The target is the toxin RelG: MSGYELRITSSAAKSLMKLPRVEQKRIRTAVDALPADPRPHGVTKLSGTTDSYRIRVGNYRIVYTIDDGELIIVVVRIGHRKEVYNR

The starting binder is a nanobody: EVQLLESGGGEVQPGGSLRLSCAASGFTFDTLPESWYRQAPGKQREWVSHIYYYGDTGYAESVKGRFTISRDNAKNTLYLQMSSLRAEDTAVYYCARYKLRGSIYELVWGQGTLVTVKP

This is the structural model for those sequences.
Amino acid sequence: MSGYELRITSSAAKSLMKLPRVEQKRIRTAVDALPADPRPHGVTKLSGTTDSYRIRVGNYRIVYTIDDGELIIVVVRIGHRKEVYNR
Amino acid sequence: EVQLLESGGGEVQPGGSLRLSCAASGFTFDTLPESWYRQAPGKQREWVSHIYYYGDTGYAESVKGRFTISRDNAKNTLYLQMSSLRAEDTAVYYCARYKLRGSIYELVWGQGTLVTVKP
Repeated sequence: MSGYELRITSSAAKSLMKLPRVEQKRIRTAVDALPADPRPHGVTKLSGTTDSYRIRVGNYRIVYTIDDGELIIVVVRIGHRKEVYNR
Repeated sequence: EVQLLESGGGEVQPGGSLRLSCAASGFTFDTLPESWYRQAPGKQREWVSHIYYYGDTGYAESVKGRFTISRDNAKNTLYLQMSSLRAEDTAVYYCARYKLRGSIYELVWGQGTLVTVKP
């Protein structure tokens, strides 16, 4: 049985690719570790949603969902902590 | 059809080295990084390393300084040079890359290649 499968929305991938390469590397390292540790130390579960989580990497927030039934993680948003998201 | 084929696994003594290869067919390069993962017996698959389109790399802390990821764009081939191997590196190693389906990138895997480090 494989562990969690990692998926990324095209919008999150686009946001990641706009960042400086140092930040891209930091964020990818954290995201690629999620399948083995889906709820790492320091994770925040987002209120008002089921199975949505946020981790911080420097000044950025990574929002993702976990489906424990299908063993799927979807990174849905990557953004600077000061940005306002209406999507 | 997209296929990834890992090779280069085998048995090695502690402190030894191996070079893994991953040949891709049906893929074109895209902007998302390519990765190596591994799965030890009885454990979940874990990320090992990735390499960005522009050549920047990342490593899991457990392999940093011992493993080196690289890519040959002309051959569409991903490599993992493993050095100073330890018993805990014993695992099936998989290469992976993203493929866009609709609005979501999904990870596509190879069949894996076994690396055994003798105790």

The site on RelG combines a strand, E5 to T9, with the loop before it and a helical surface running from S10 to A36. It offers hydrophobic side chains such as I8, A13 and M17, a basic cluster of R21, K25 and R28, and the acids E5 and D32. Residues are numbered sequentially along each chain, with no antibody numbering scheme. All structures and binding outcomes here come from computation, and none has been measured.

In the starting model, the binder's CDR3 lies along the target strand, with Y105 and S103 making backbone hydrogen bonds to target I8 and S10, and E106 forming a salt bridge with target R7. Binder P33 in CDR1 and H50 and Y52 in CDR2 gather around target R28, while framework W47 rests on target D32. Each round makes one or more swaps in the incumbent, the best design so far, and a swap always names a binder residue.

Round 1 tests Y52->H/G58->Y for its effect on binding, and the predicted call is unfavorable. Both positions are in CDR2, where Y52 lies against target R28 and G58 only grazes target K25. The variant cannot be placed on the target with confidence, so there are no new contacts to read. Losing the tyrosine or crowding a ring into a glycine's place could each be responsible.

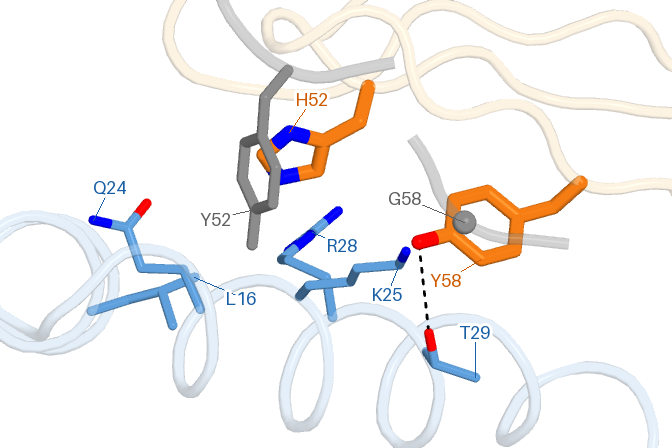
Y52->H/G58->Y near target Q24, K25, R28 and T29, with old side chains in gray, new ones in orange and target residues in blue. Each close-up shows one of several predicted models, with close polar atoms joined by dashes; the text counts only contacts that most of the models share.

Think of round 2, Y98->N/L100->D, as a predicted downgrade to binding. In the incumbent's CDR3, Y98 sits against target I8 and L100 brushes target S10. Replacing both with short polar residues plausibly removes hydrophobic cover from the target strand, but the variant has no reliable pose, and the two effects cannot be separated.

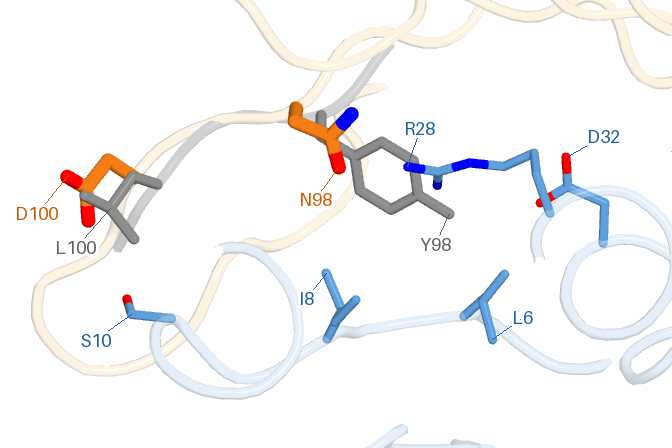
Y98->N/L100->D with target L6, I8 and S10.

In the Y52->R/Y98->L variant of round 3, the modelled association is weaker than in the incumbent. Two tyrosines go at once, one that meets target R28 and one that meets target I8, and again the pose is uncertain. An arginine beside the target's basic cluster may be repelled, although the lost ring at binder position 98 could matter as much.

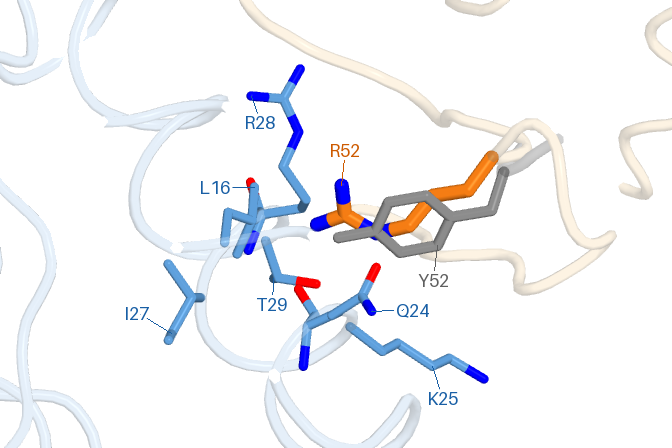
Y52->R near target Q24, K25 and R28, with the variant laid onto the earlier design's pose.

Round 4 looks at T31->L, which is predicted to do little to binding. In CDR1, threonine touches target M17, and the longer leucine reaches target A13 as well. Elsewhere, binder H50 loses its hydrogen bond to target D32. The gain and the loss may cancel, and the starting design remains the incumbent.

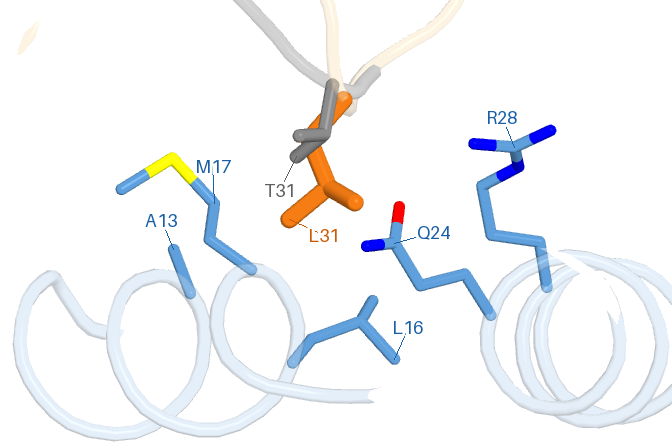
T31->L near target A13, L16 and M17, with the old binder laid onto the new pose.

Following Y52->D in round 5, predicted affinity increases relative to the incumbent. Aspartate lies against target R28 just as tyrosine does, and nearby binder D56 gains a salt bridge with target R21. The likely lesson is electrostatic: an acidic CDR2 suits this basic stretch of the target, and the contact does not require an aromatic ring. D52 is carried forward.

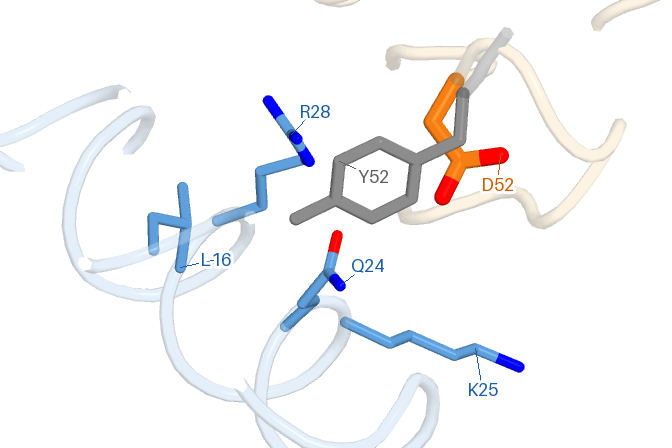
Y52->D with target L16, Q24, K25 and R28.

The binder bearing L100->I, in round 6, is predicted to underperform the incumbent by a wide margin. L100 makes only glancing contact with target S10, and the isoleucine variant yields no trustworthy pose, so the contacts do not explain a loss this large. One possibility is that isoleucine, which branches right beside the backbone, disturbs the shape of CDR3.

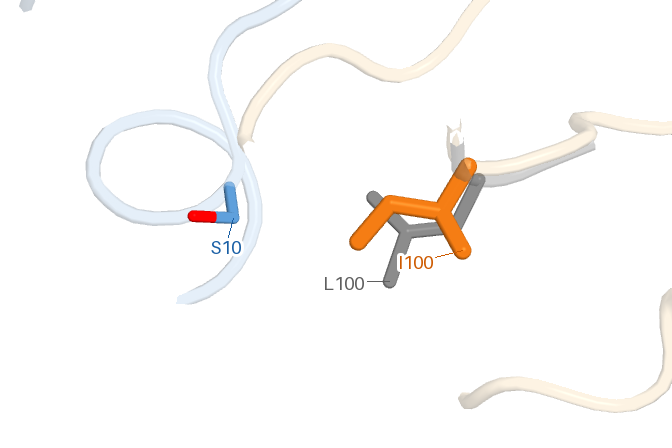
L100->I beside target S10.

Round 7 evaluates P33->W, and the computed call is strongly favorable. Proline at this CDR1 position touches only target R28. Tryptophan spans target I8, L16, R28, V31 and D32, and hydrogen-bonds to that aspartate. An indole seems well suited here, since its broad face can cover hydrophobic surface between strand and helix while its NH serves the acid.

The gains extend beyond the swap. Binder H50 adds a hydrogen bond to target R28, binder I104 meets target T9, and binder L107 pairs its backbone with that of target L6. W33 joins D52 in the new incumbent.

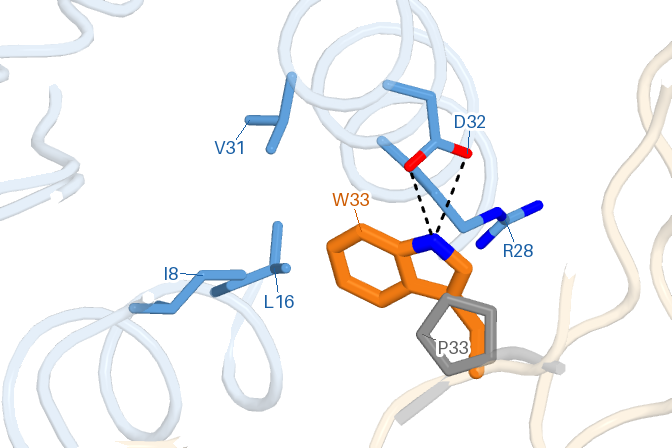
P33->W with target I8, L16, R28, V31 and D32.

Think of L32->F, in round 8, as an expected downgrade to binding. Next door to W33, the binder's leucine contacts target A13, whereas phenylalanine also reaches target I8 and M17. Those added contacts do not account for the result. The rigid ring may fit awkwardly, a reminder that touching more of the target need not mean fitting it better.

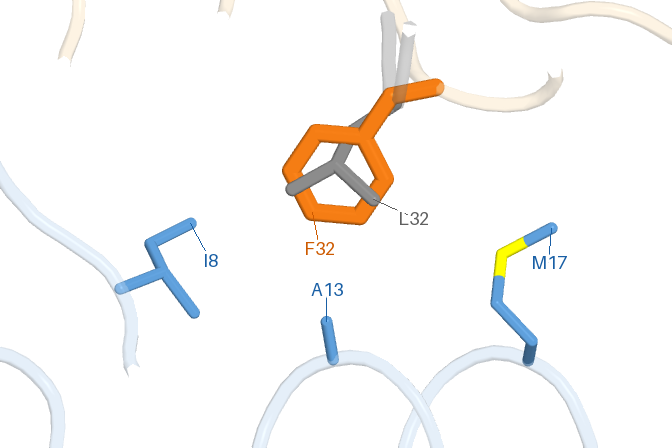
L32->F with target I8, A13 and M17.

In round 9's D56->S/Y105->Q variant, predicted binding is weaker than in the incumbent. Serine in CDR2 gives up the salt bridge to target R21 and a backbone hydrogen bond to target R28. Glutamine in CDR3 keeps the backbone pairing and packing with target I8, but loses the tyrosine's contact with target S10 and A13. Each swap removes something plausibly useful, so neither can take the blame alone.

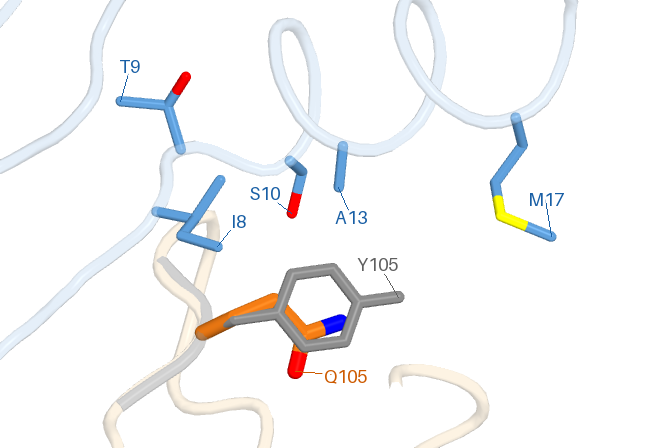
Y105->Q with target I8, S10 and A13.

Round 10 looks at L100->Q, and the prediction is essentially no change in binding. Glutamine turns a faint contact with target S10 into a hydrogen bond, and binder framework Q44 comes to rest on target A36, but the incumbent stays. Glutamine, like leucine, is unbranched beside the backbone, which fits the idea that isoleucine's trouble here is its shape.

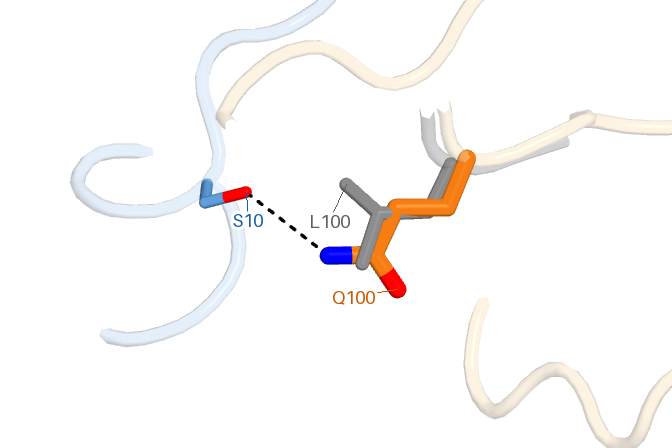
L100->Q beside target S10.

Following K99->E/L107->A in round 11, computed affinity rises above the incumbent's. Neither lysine nor glutamate at CDR3 position 99 holds a steady target contact. Alanine at 107 gives up leucine's packing and backbone hydrogen bond with target L6. Meanwhile, binder framework R45 gains a salt bridge with target E5, and binder Y98 shifts from target I8 to L6. Binder W33 and Y105 lose their packing against target L16 and I8, respectively.

The smaller residue may let the binder settle differently against the start of the strand, or the charge reversal may suit a target rich in basic residues. The round cannot distinguish these, and both swaps are carried forward.

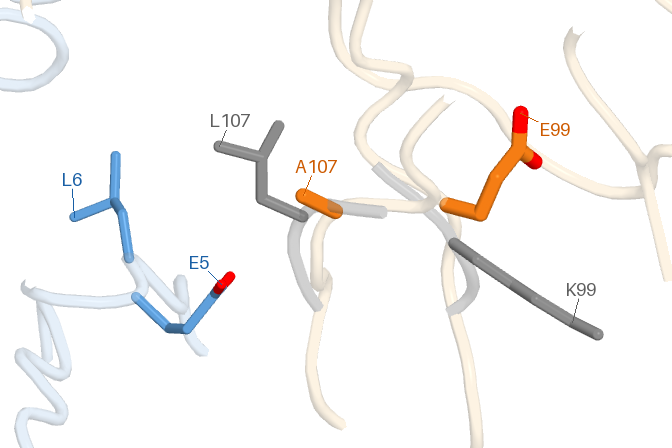
K99->E/L107->A with target E5 and L6.

The binder bearing A107->V, in round 12, underperforms the new incumbent in the prediction. Valine restores packing on target L6, and the contacts with target L16 and I8 lost in round 11 return. However, binder R45 loses its hydrogen bond to the backbone of target Y4, binder E106 its salt bridge with target R7, and binder L32 its contact with target M17. Extra bulk here appears to buy local packing at a greater cost elsewhere.

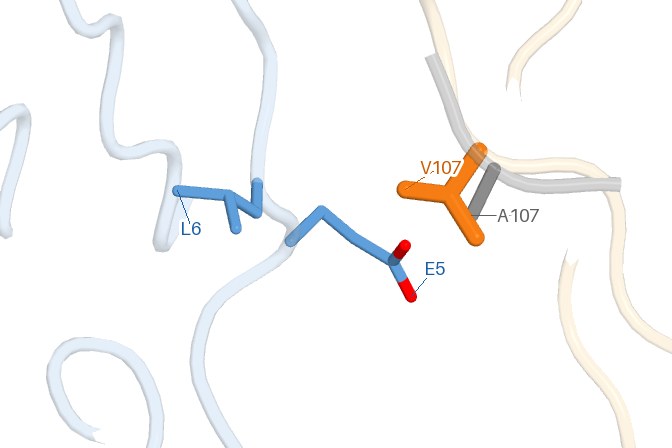
A107->V with target E5 and L6.

Round 13 assesses S103->R, and the predicted call is neutral. Serine and arginine at this CDR3 position make the same hydrogen bonds to target S10. Because those bonds rely on backbone atoms, a much longer, positively charged side chain can apparently be accommodated without adding anything.

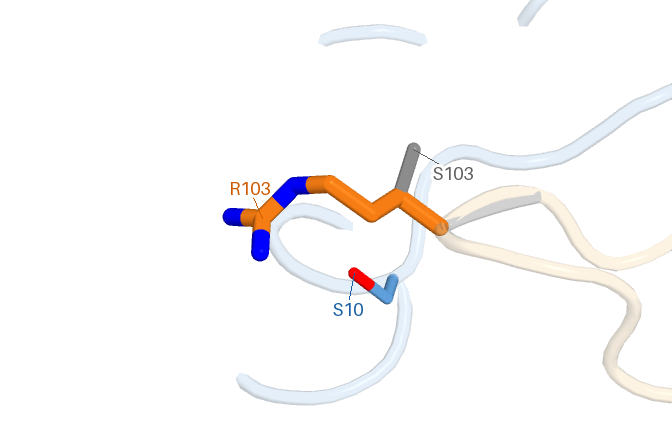
S103->R beside target S10.

Think of S103->D, in round 14, as a neutral swap for modelled binding. The hydrogen bonds to target S10 again persist. When opposite charges give the same outcome, it is reasonable to infer that the position contributes mainly through its backbone. The incumbent keeps its serine.

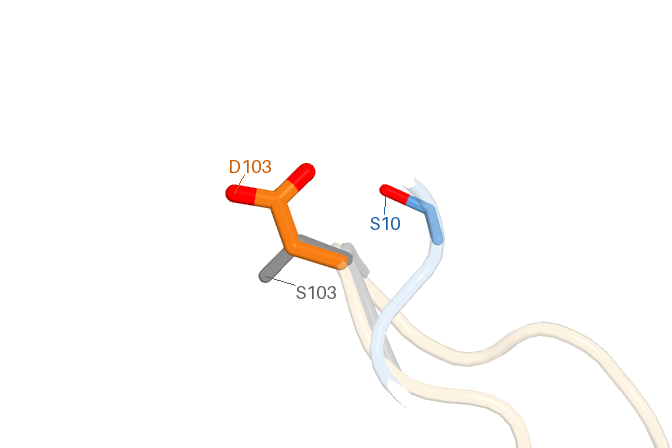
S103->D beside target S10.

In the T57->W variant of round 15, binding is predicted to be about as strong as in the incumbent. Threonine in CDR2 has a backbone hydrogen bond to target K25, while tryptophan merely skims target K25 and R28. That bond seems dispensable, and the large ring apparently finds no hollow to fill. The swap is not kept.

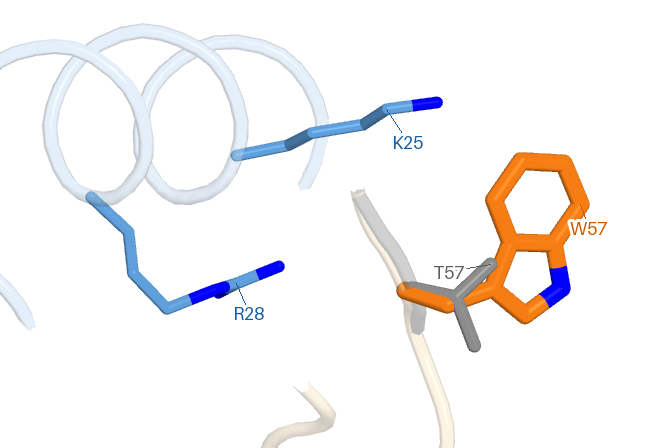
T57->W with target K25 and R28.

Round 16 looks at I104->F/A107->L, and the predicted call is sharply reduced binding. Phenylalanine keeps isoleucine's contacts with target R7 and T9 and adds target V74, while leucine recovers its backbone bond and packing with target L6. Yet binder R45 loses its links to both target Y4 and E5, and binder L32 leaves target M17. This echoes round 12 and suggests that bulk at 107 is again costly, though the phenylalanine may contribute too.

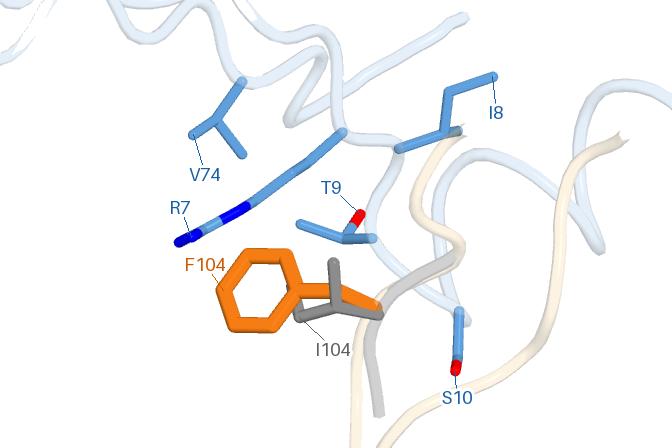
I104->F with target R7, T9 and V74.

Following L32->I in round 17, expected affinity falls far below the incumbent's. The binder's leucine by now lies against target I8, A13 and M17, whereas isoleucine scarcely reaches the first two. Binder W33 and Y37 also lose their hydrogen bonds to target D32. Moving the branch toward the backbone probably spoils the local fit and unsettles the neighboring tryptophan.

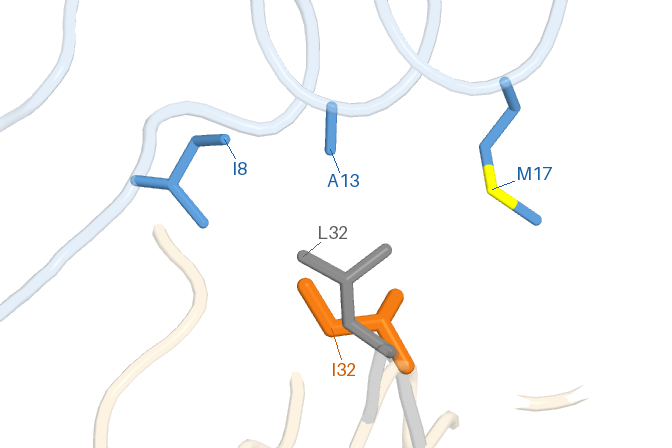
L32->I with target I8, A13 and M17.

The binder bearing Y105->I, in round 18, is predicted to fall well short of the incumbent. Isoleucine preserves the backbone bond to target I8 and touches target I8 and A13, but lacks the tyrosine's contact with target S10. Binder L32 also loses target I8, and binder H50 its hydrogen bond to target R28. Glutamine in round 9 likewise misses target S10, suggesting that the ring covers this spot in a way neither replacement can.

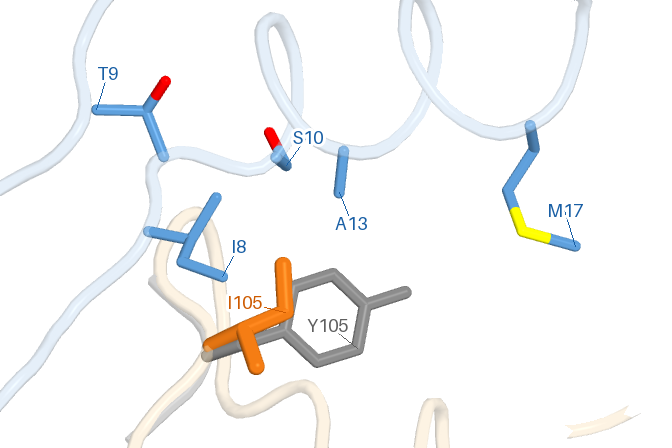
Y105->I with target I8, T9, S10 and A13.

The best design overall is the incumbent from round 11, which carries P33->W/Y52->D/K99->E/L107->A. Its interface is modelled with confidence, and its predicted binding ranks far above that of the start.

Its sequence is: EVQLLESGGGEVQPGGSLRLSCAASGFTFDTLWESWYRQAPGKQREWVSHIDYYGDTGYAESVKGRFTISRDNAKNTLYLQMSSLRAEDTAVYYCARYELRGSIYEAVWGQGTLVTVKP

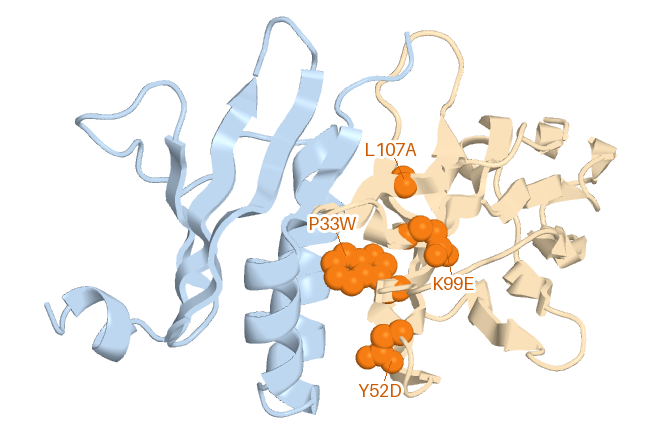
The whole final complex, with the target in pale blue, the binder in pale orange and the side chains that differ from the start as orange spheres.

The predictions favor a binder that holds RelG's strand and helical surface together. At the center, they favor tryptophan at binder position 33, reaching from target I8 to R28, V31 and D32, with leucine at 32 against target I8, A13 and M17. Binder W33, S35, Y37, W47 and H50 surround target D32 with hydrogen bonds, although the last four are never varied. Facing the basic cluster, acidic side chains are preferred: in the final model, binder D52 and D56 form salt bridges with target R28 and R21.

Along the strand, the predictions favor backbone pairing through binder positions 103 and 105, with a tolerant side-chain choice at 103 and tyrosine at 105. They prefer a small alanine at 107, which goes with binder R45 engaging target Y4 and E5; the glutamate at binder position 99 is never tested alone. They argue against isoleucine at binder positions 32, 100 and 105, phenylalanine at 32, and larger side chains at 107, even where the swap adds local contacts.